Engineer: The target is the Microcin J25-processing protein McjB C-terminal domain-containing protein from an unclassified Bacillus: MSMIRNIRIFILLYYYYNALDKHGIKPVMEKLKMKKMKCKRHKVDITVEEVVSFCNKLESVRIKHPLKDKALCLHKSVVAYSMLVERGIKVDLLVGIAKGEFEAHSWIEFKGRVLNDNHDYVKQKYKIIMGI

The starting nanobody, numbered sequentially, is: QVQLQESGGGLVQAGGSLRLSCAASERILSPYTLGWFRQAPGREREFLAQIMWLLGVAYYAESVKDRTTISRDNAKNTVYLEMNNLNADDTGIYFCAARVSPSGRRPGDFDYWGQGTQVTVSS

Co-folded model of the target and the binder:
Amino acid sequence: MSMIRNIRIFILLYYYYNALDKHGIKPVMEKLKMKKMKCKRHKVDITVEEVVSFCNKLESVRIKHPLKDKALCLHKSVVAYSMLVERGIKVDLLVGIAKGEFEAHSWIEFKGRVLNDNHDYVKQKYKIIMGI
Amino acid sequence: QVQLQESGGGLVQAGGSLRLSCAASERILSPYTLGWFRQAPGREREFLAQIMWLLGVAYYAESVKDRTTISRDNAKNTVYLEMNNLNADDTGIYFCAARVSPSGRRPGDFDYWGQGTQVTVSS
Repeated sequence: MSMIRNIRIFILLYYYYNALDKHGIKPVMEKLKMKKMKCKRHKVDITVEEVVSFCNKLESVRIKHPLKDKALCLHKSVVAYSMLVERGIKVDLLVGIAKGEFEAHSWIEFKGRVLNDNHDYVKQKYKIIMGI
Repeated sequence: QVQLQESGGGLVQAGGSLRLSCAASERILSPYTLGWFRQAPGREREFLAQIMWLLGVAYYAESVKDRTTISRDNAKNTVYLEMNNLNADDTGIYFCAARVSPSGRRPGDFDYWGQGTQVTVSS
């Protein structure tokens, strides 16, 4: 069970790393938005804690990945979004720009909570410029 | 290590436009922010624009933002600078630069530099 999940995370990190680098963020986000809209699954009983647990497991795979130093916040957030949406978990993928510096960040939200980063820090520091 | 090569400089008439290219040697540019600087004779290098490779988000110096565009072509690993309505004060050497660090607009914040390309605006 966890091996299949970890293998899929491993493959998707390579896939989205190359797709984002080759095509840029807009085509990738559009495809993911369509994936969310077309998904017929609707998992309504999952808790924030369970989704956070998934994000932590994704991070444990990412830090052992050959691309760990290049698989940044956007890459891990895109992989998380893709896998969660496939399972009928309706998360939001957000991209923000720091208020005062030219610095970007990306994260996942579920039920209003930032899941794969510090909620208060992210919400204070970044202005959202893109989301799906 | 990224290597940067500028092209497209030369002589331009006042009121005209420049279109510069910067080819990057590295196949994977995702972690980089690429930018353009220029250096007029007797002056320090001046920041013009920068673009996050991955997000395509651009930032411009206030002095040039109304006539300047930075863009990139993901397939060609190339960053472009377009600047319109040129005048003599735009004469100088234009440099492409790249950084991995999270922020910065000063020359010291950029780790990799091209050789530069001369742009001369005739009056």

Analyst: All structures and binding changes here are computed, not measured.

Engineer: Do L54N, V57M and Y59L, all in CDR2, make the binder stick better?

Analyst: No, predicted binding worsens. Originally, binder Leu54 rests against target Leu20 and Leu74, while Val57 and Tyr59 meet the target's Phe102. The candidate has no reliable pose. Polar asparagine may suit the leucine patch poorly, but any of the three could be responsible.

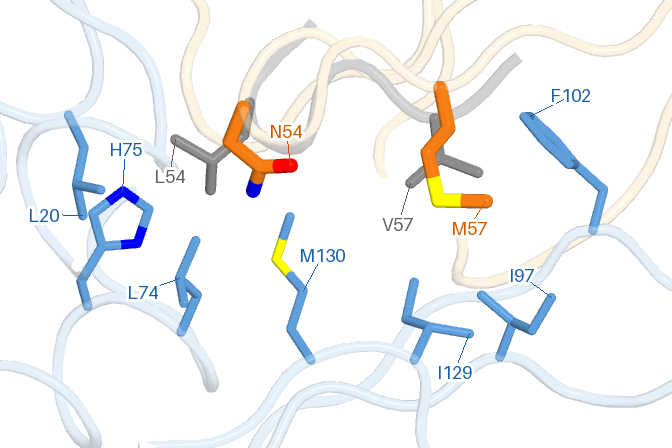
L54N and V57M near target Leu20, Leu74 and Phe102, with old side chains gray, new ones orange and target residues blue. Here and below, any dashes link polar atoms that lie close in one sampled model; the text follows the consensus of the predictions, so the two can differ.

Engineer: Do L29Y in CDR1 and A58M in CDR2 reduce binding?

Analyst: Yes, they are predicted to reduce it. In the baseline, binder Leu29 hydrogen-bonds through its backbone to target Asp21, and Ala58 grazes target Phe102. Both replacements are bulkier, so crowding is plausible, though no dependable pose shows it.

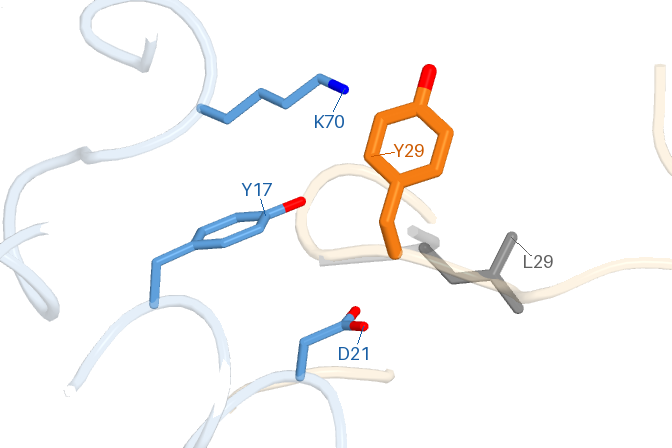
L29Y near target Tyr17, Asp21 and Lys70.

Engineer: Is binding diminished with P31R in CDR1 and R106P in CDR3?

Analyst: No, modelled binding is undiminished, and the baseline stays. Binder position 31 trades a faint touch on target Leu72 for one on Lys70, while 106 has no lasting contact either way. Two hydrogen bonds to target Asp21 disappear without evident net cost.

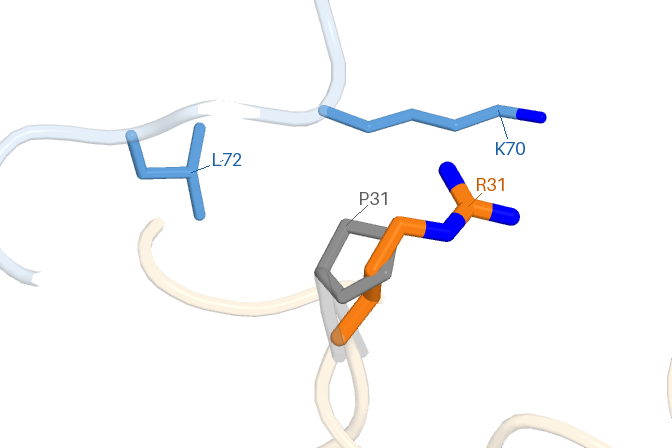
P31R beside target Lys70 and Leu72.

Engineer: Do L55E and A58S in CDR2 leave binding unchanged?

Analyst: No, predicted binding goes down. Binder Leu55 lies against target Ile25 and Val95, and the candidate cannot be placed confidently. Burying a charge among those hydrophobic residues is probably costly, although A58S may contribute.

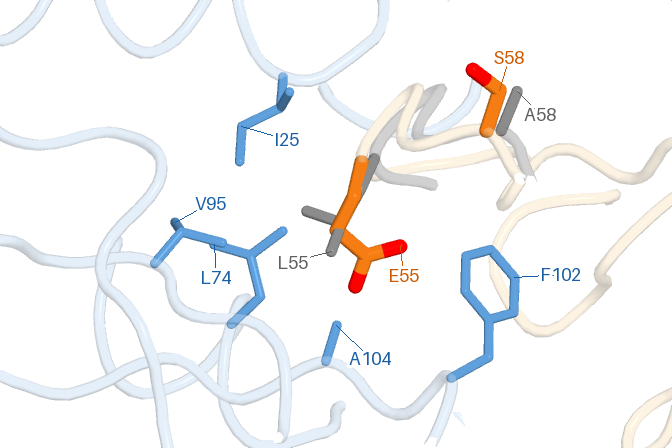
L55E and A58S with target Ile25, Val95 and Phe102.

Engineer: Do P31S and the CDR2 substitution M52K improve affinity?

Analyst: No, computed affinity drops. Binder Met52 spans target Phe102, Glu103 and Ala104, whereas Pro31 only skims the target. No convincing pose remains. Lysine's charge may be unwelcome where methionine packs, but its effect is not isolated.

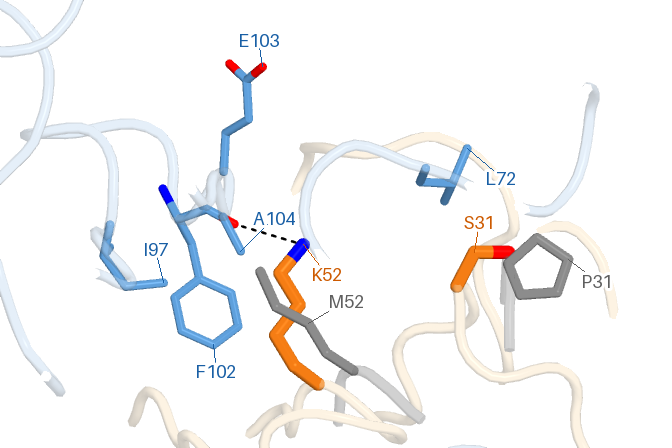
M52K and P31S with target Leu72, Phe102, Glu103 and Ala104.

Engineer: Does I28A in CDR1, with R106P, make the binder stick better?

Analyst: No, predicted binding stays roughly where it is. Binder Ile28 touches target Tyr17 and Asp21; alanine keeps only Tyr17, and Pro106 stays unengaged. Bulk at 28 seems dispensable.

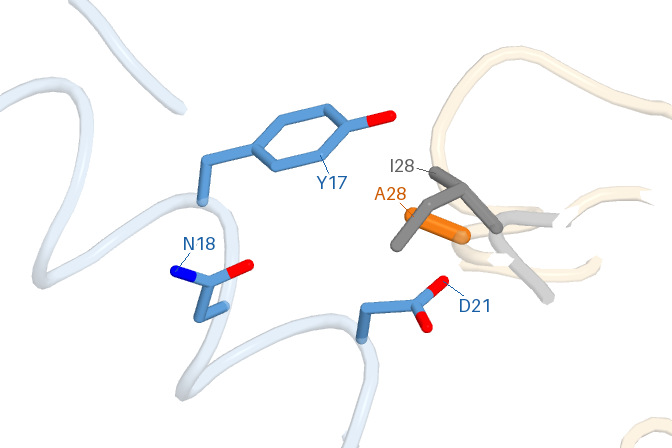
I28A near target Tyr17 and Asp21.

Engineer: Do P31K and L54I reduce binding?

Analyst: No, modelled binding holds, so the starting design remains the baseline. Binder Lys31 settles against target Leu72. Ile54 keeps the contacts with target Leu20 and Leu74 and adds a backbone hydrogen bond to Ile25. Meanwhile, binder Arg27 reaches target Asp21 as Ile28 and Leu29 lose contacts.

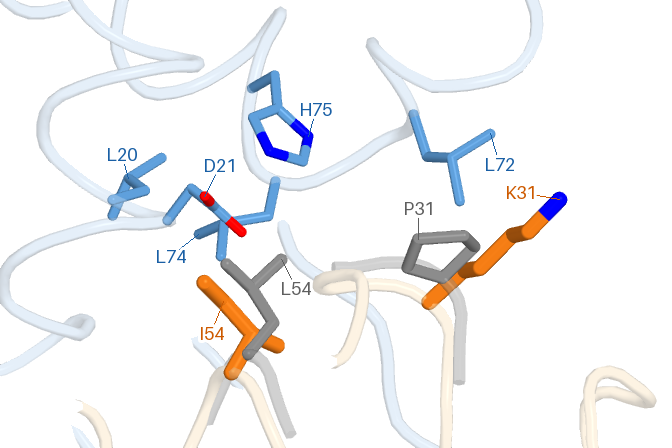
L54I and P31K with target Leu20, Leu72 and Leu74.

Engineer: Is binding diminished in the I28V, S30E, Y59P candidate?

Analyst: Yes, it is predicted to be diminished. Binder Ser30, in CDR1, hydrogen-bonds to target Asp21, which could repel a glutamate. Proline at 59 removes the ring that meets target Phe102 and may distort the backbone. Without a trustworthy pose, these remain guesses.

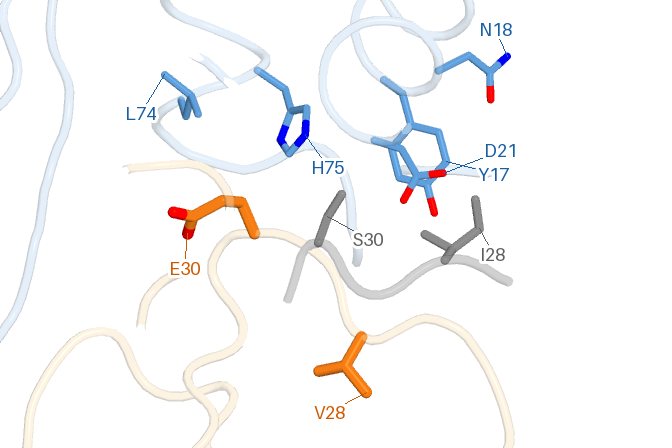
S30E and I28V near target Tyr17, Asp21 and His75.

Engineer: Does L54I alone leave binding unchanged?

Analyst: No, predicted binding goes up sharply, and this becomes the baseline. Binder residue 54 now nestles against target Leu20 and Ile25 rather than Leu20 and Leu74, and bonds backbone to backbone with Ile25. Binder Trp53 and framework Ala75 gain hydrogen bonds to the target backbone at Asp21 and Lys22, respectively. Isoleucine branches closer to the main chain, which may favor this arrangement. P31K apparently cancels the benefit in the earlier pairing.

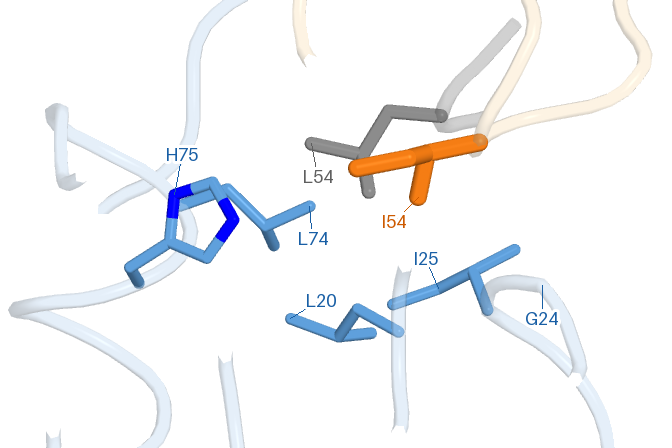
L54I among target Leu20, Ile25 and Leu74.

Engineer: Does M52R improve affinity?

Analyst: No, computed affinity drops steeply. In this baseline, binder Met52 fits against target Ile97, Phe102, Glu103 and Ala104. Arginine yields no reliable pose, suggesting that the site cannot accommodate its large, charged end.

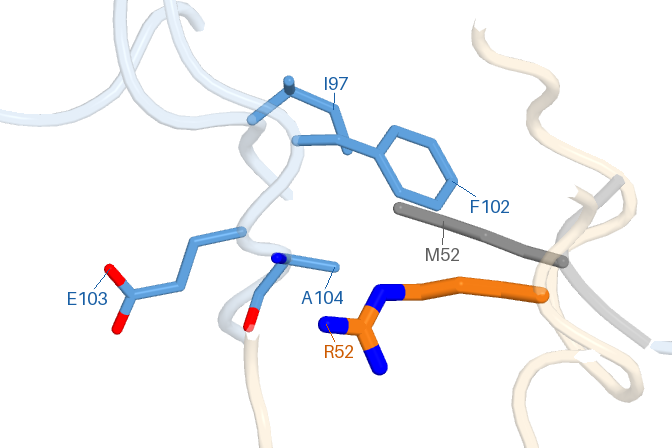
M52R with target Ile97, Phe102, Glu103 and Ala104.

Engineer: Do L29F, S30D and I54L make the binder stick better?

Analyst: No, they make predicted binding much worse. In the baseline, binder Leu29 touches target Lys70, and Ser30 hydrogen-bonds to target His75. The candidate's placement is uncertain. Undoing the beneficial isoleucine probably hurts, and an aspartate near target Asp21 could add repulsion.

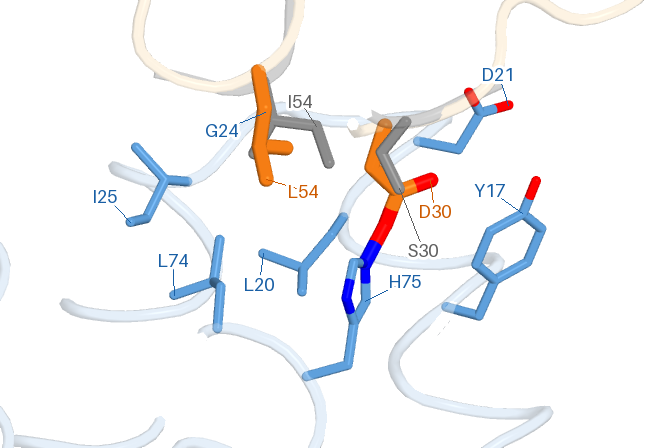
I54L and S30D with target Asp21, Ile25 and His75.

Engineer: Do Y32P and T33G in CDR1, with R105K in CDR3, reduce binding?

Analyst: No, they increase modelled binding, and all three join the baseline. Binder Pro32 newly brushes target Phe102, Gly33 brushes it as threonine does, and 105 stays unengaged. Elsewhere, binder Ser30 gains a hydrogen bond to target Asp21, and Tyr59 gains one to the backbone of target Glu101. Proline and glycine may reshape the loop, but no single substitution can take credit.

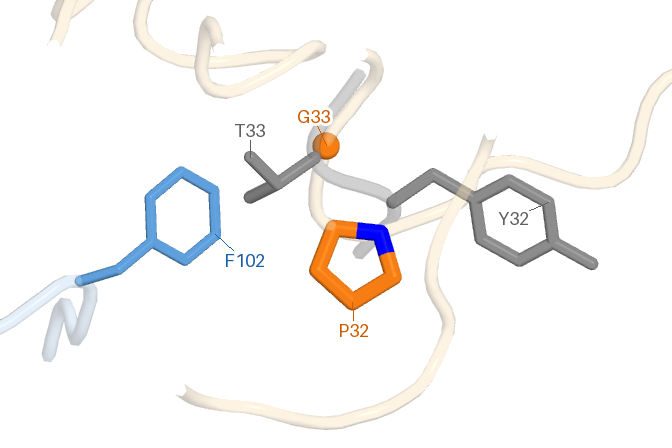
T33G and Y32P beside target Phe102.

Engineer: Is binding diminished in the L55V, R106Y candidate?

Analyst: No, it is predicted to be enhanced, and both carry forward. Binder residue 55 shifts from target Ile25 and Val95 to Ala104, while Tyr106 lightly reaches target Gly100 and Phe102. Binder Leu29 and Ser103 pick up target Tyr17 and Glu103, respectively. The shorter valine may let the binder seat better, though tyrosine could matter too.

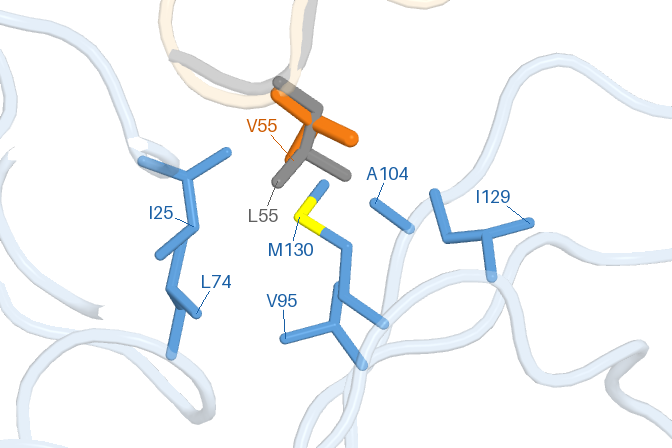
L55V near target Ile25, Val95 and Ala104.

Engineer: Do L29I, W53F and Y106F, one in each CDR, leave binding unchanged?

Analyst: No, computed binding goes far down. Binder Leu29 leans on target Tyr17, and Trp53 hydrogen-bonds to target Asp21. Phenylalanine lacks tryptophan's ring NH donor, a plausible cause, but three substitutions and no credible pose leave that open.

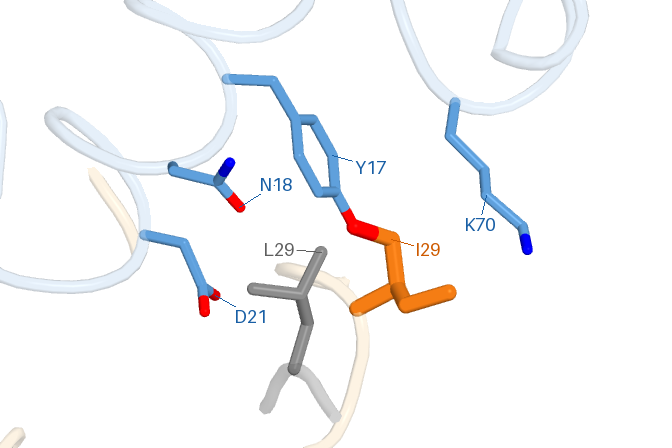
L29I near target Tyr17, Asp21 and Lys70.

Engineer: Does V55M improve affinity?

Analyst: No, predicted affinity drops greatly. Binder Met55 keeps valine's contact with target Ala104 and adds Ile25, Leu74 and Val95, while binder Leu29 loses target Tyr17. The contacts alone do not explain so large a fall; perhaps the longer chain disturbs the binder's seating.

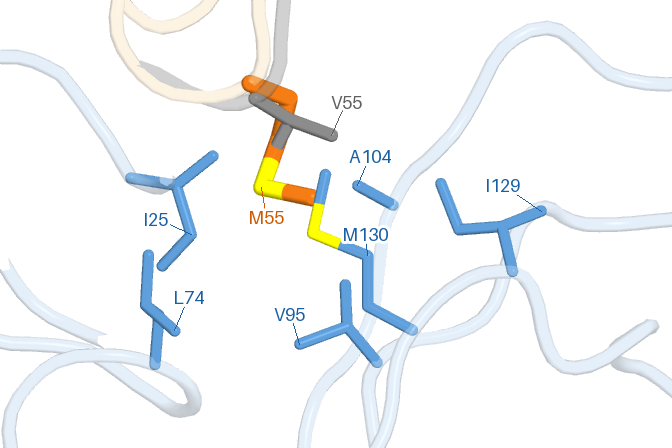
V55M among target Ile25, Leu74, Val95 and Ala104.

Engineer: Does M52V make the binder stick better?

Analyst: No, it makes modelled binding much worse. Binder Met52 stretches along target Phe102, Glu103 and Ala104, whereas valine gives no dependable pose. Since arginine also fares badly, the site seems to need both reach and a nonpolar side chain.

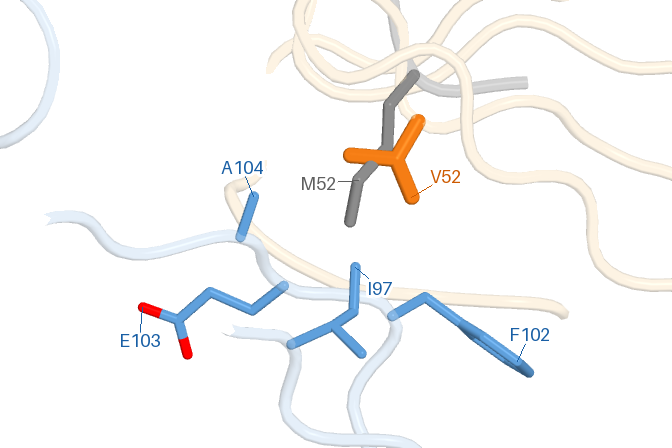
M52V with target Phe102, Glu103 and Ala104.

Engineer: Does Y59S reduce binding?

Analyst: Yes, it reduces predicted binding. Binder Ser59 still touches target Phe102 but loses the hydrogen bond to the Glu101 backbone, probably because its hydroxyl cannot reach as far. Binder Arg99 and Ser103 also lose their contacts with that stretch.

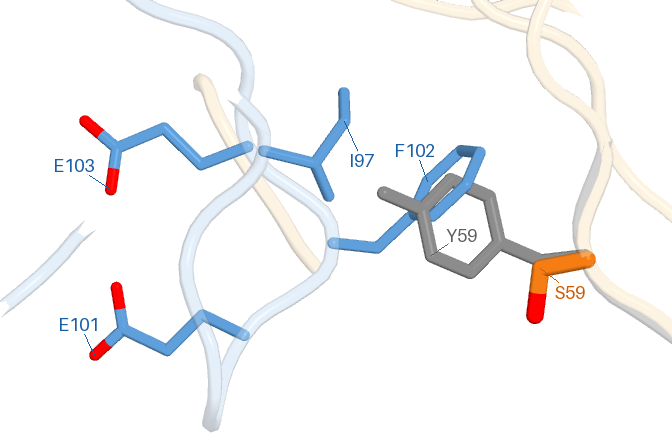
Y59S beside target Glu101 and Phe102.

Engineer: Which design is best overall?

Analyst: The one carrying Y32P, T33G, L54I, L55V, R105K and R106Y. It is predicted to bind far better than the start, with moderate confidence in its interface: QVQLQESGGGLVQAGGSLRLSCAASERILSPPGLGWFRQAPGREREFLAQIMWIVGVAYYAESVKDRTTISRDNAKNTVYLEMNNLNADDTGIYFCAARVSPSGKYPGDFDYWGQGTQVTVSS

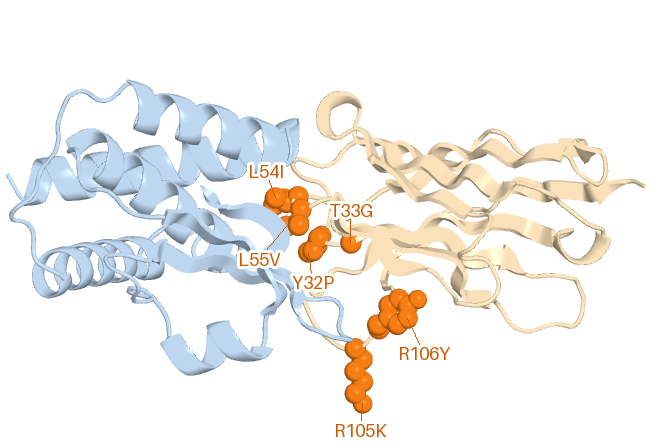
The final complex, with the target pale blue, the binder pale orange and side chains that differ from the start as orange spheres.

Engineer: What does this target want from a binder?

Analyst: The predictions favor a CDR2 that bridges two target patches, Leu20 to Ile25 and Glu101 to Ala104. At the first, they favor branched, hydrophobic Ile54 on the binder, with Ser30, Trp53 and framework Asn74 hydrogen-bonding to target Asp21. At the second, they favor the binder's long, nonpolar Met52, compact Val55, and Tyr59 for both packing and a hydrogen bond. Pro32, Gly33, Lys105 and Tyr106 have support only in combination.

They disfavor a charged or shortened side chain at binder position 52, methionine at 55 and serine at 59. Less certainly, because the evidence comes from combined substitutions, they argue against acids at 30 or 55, asparagine at 54 and replacing Trp53.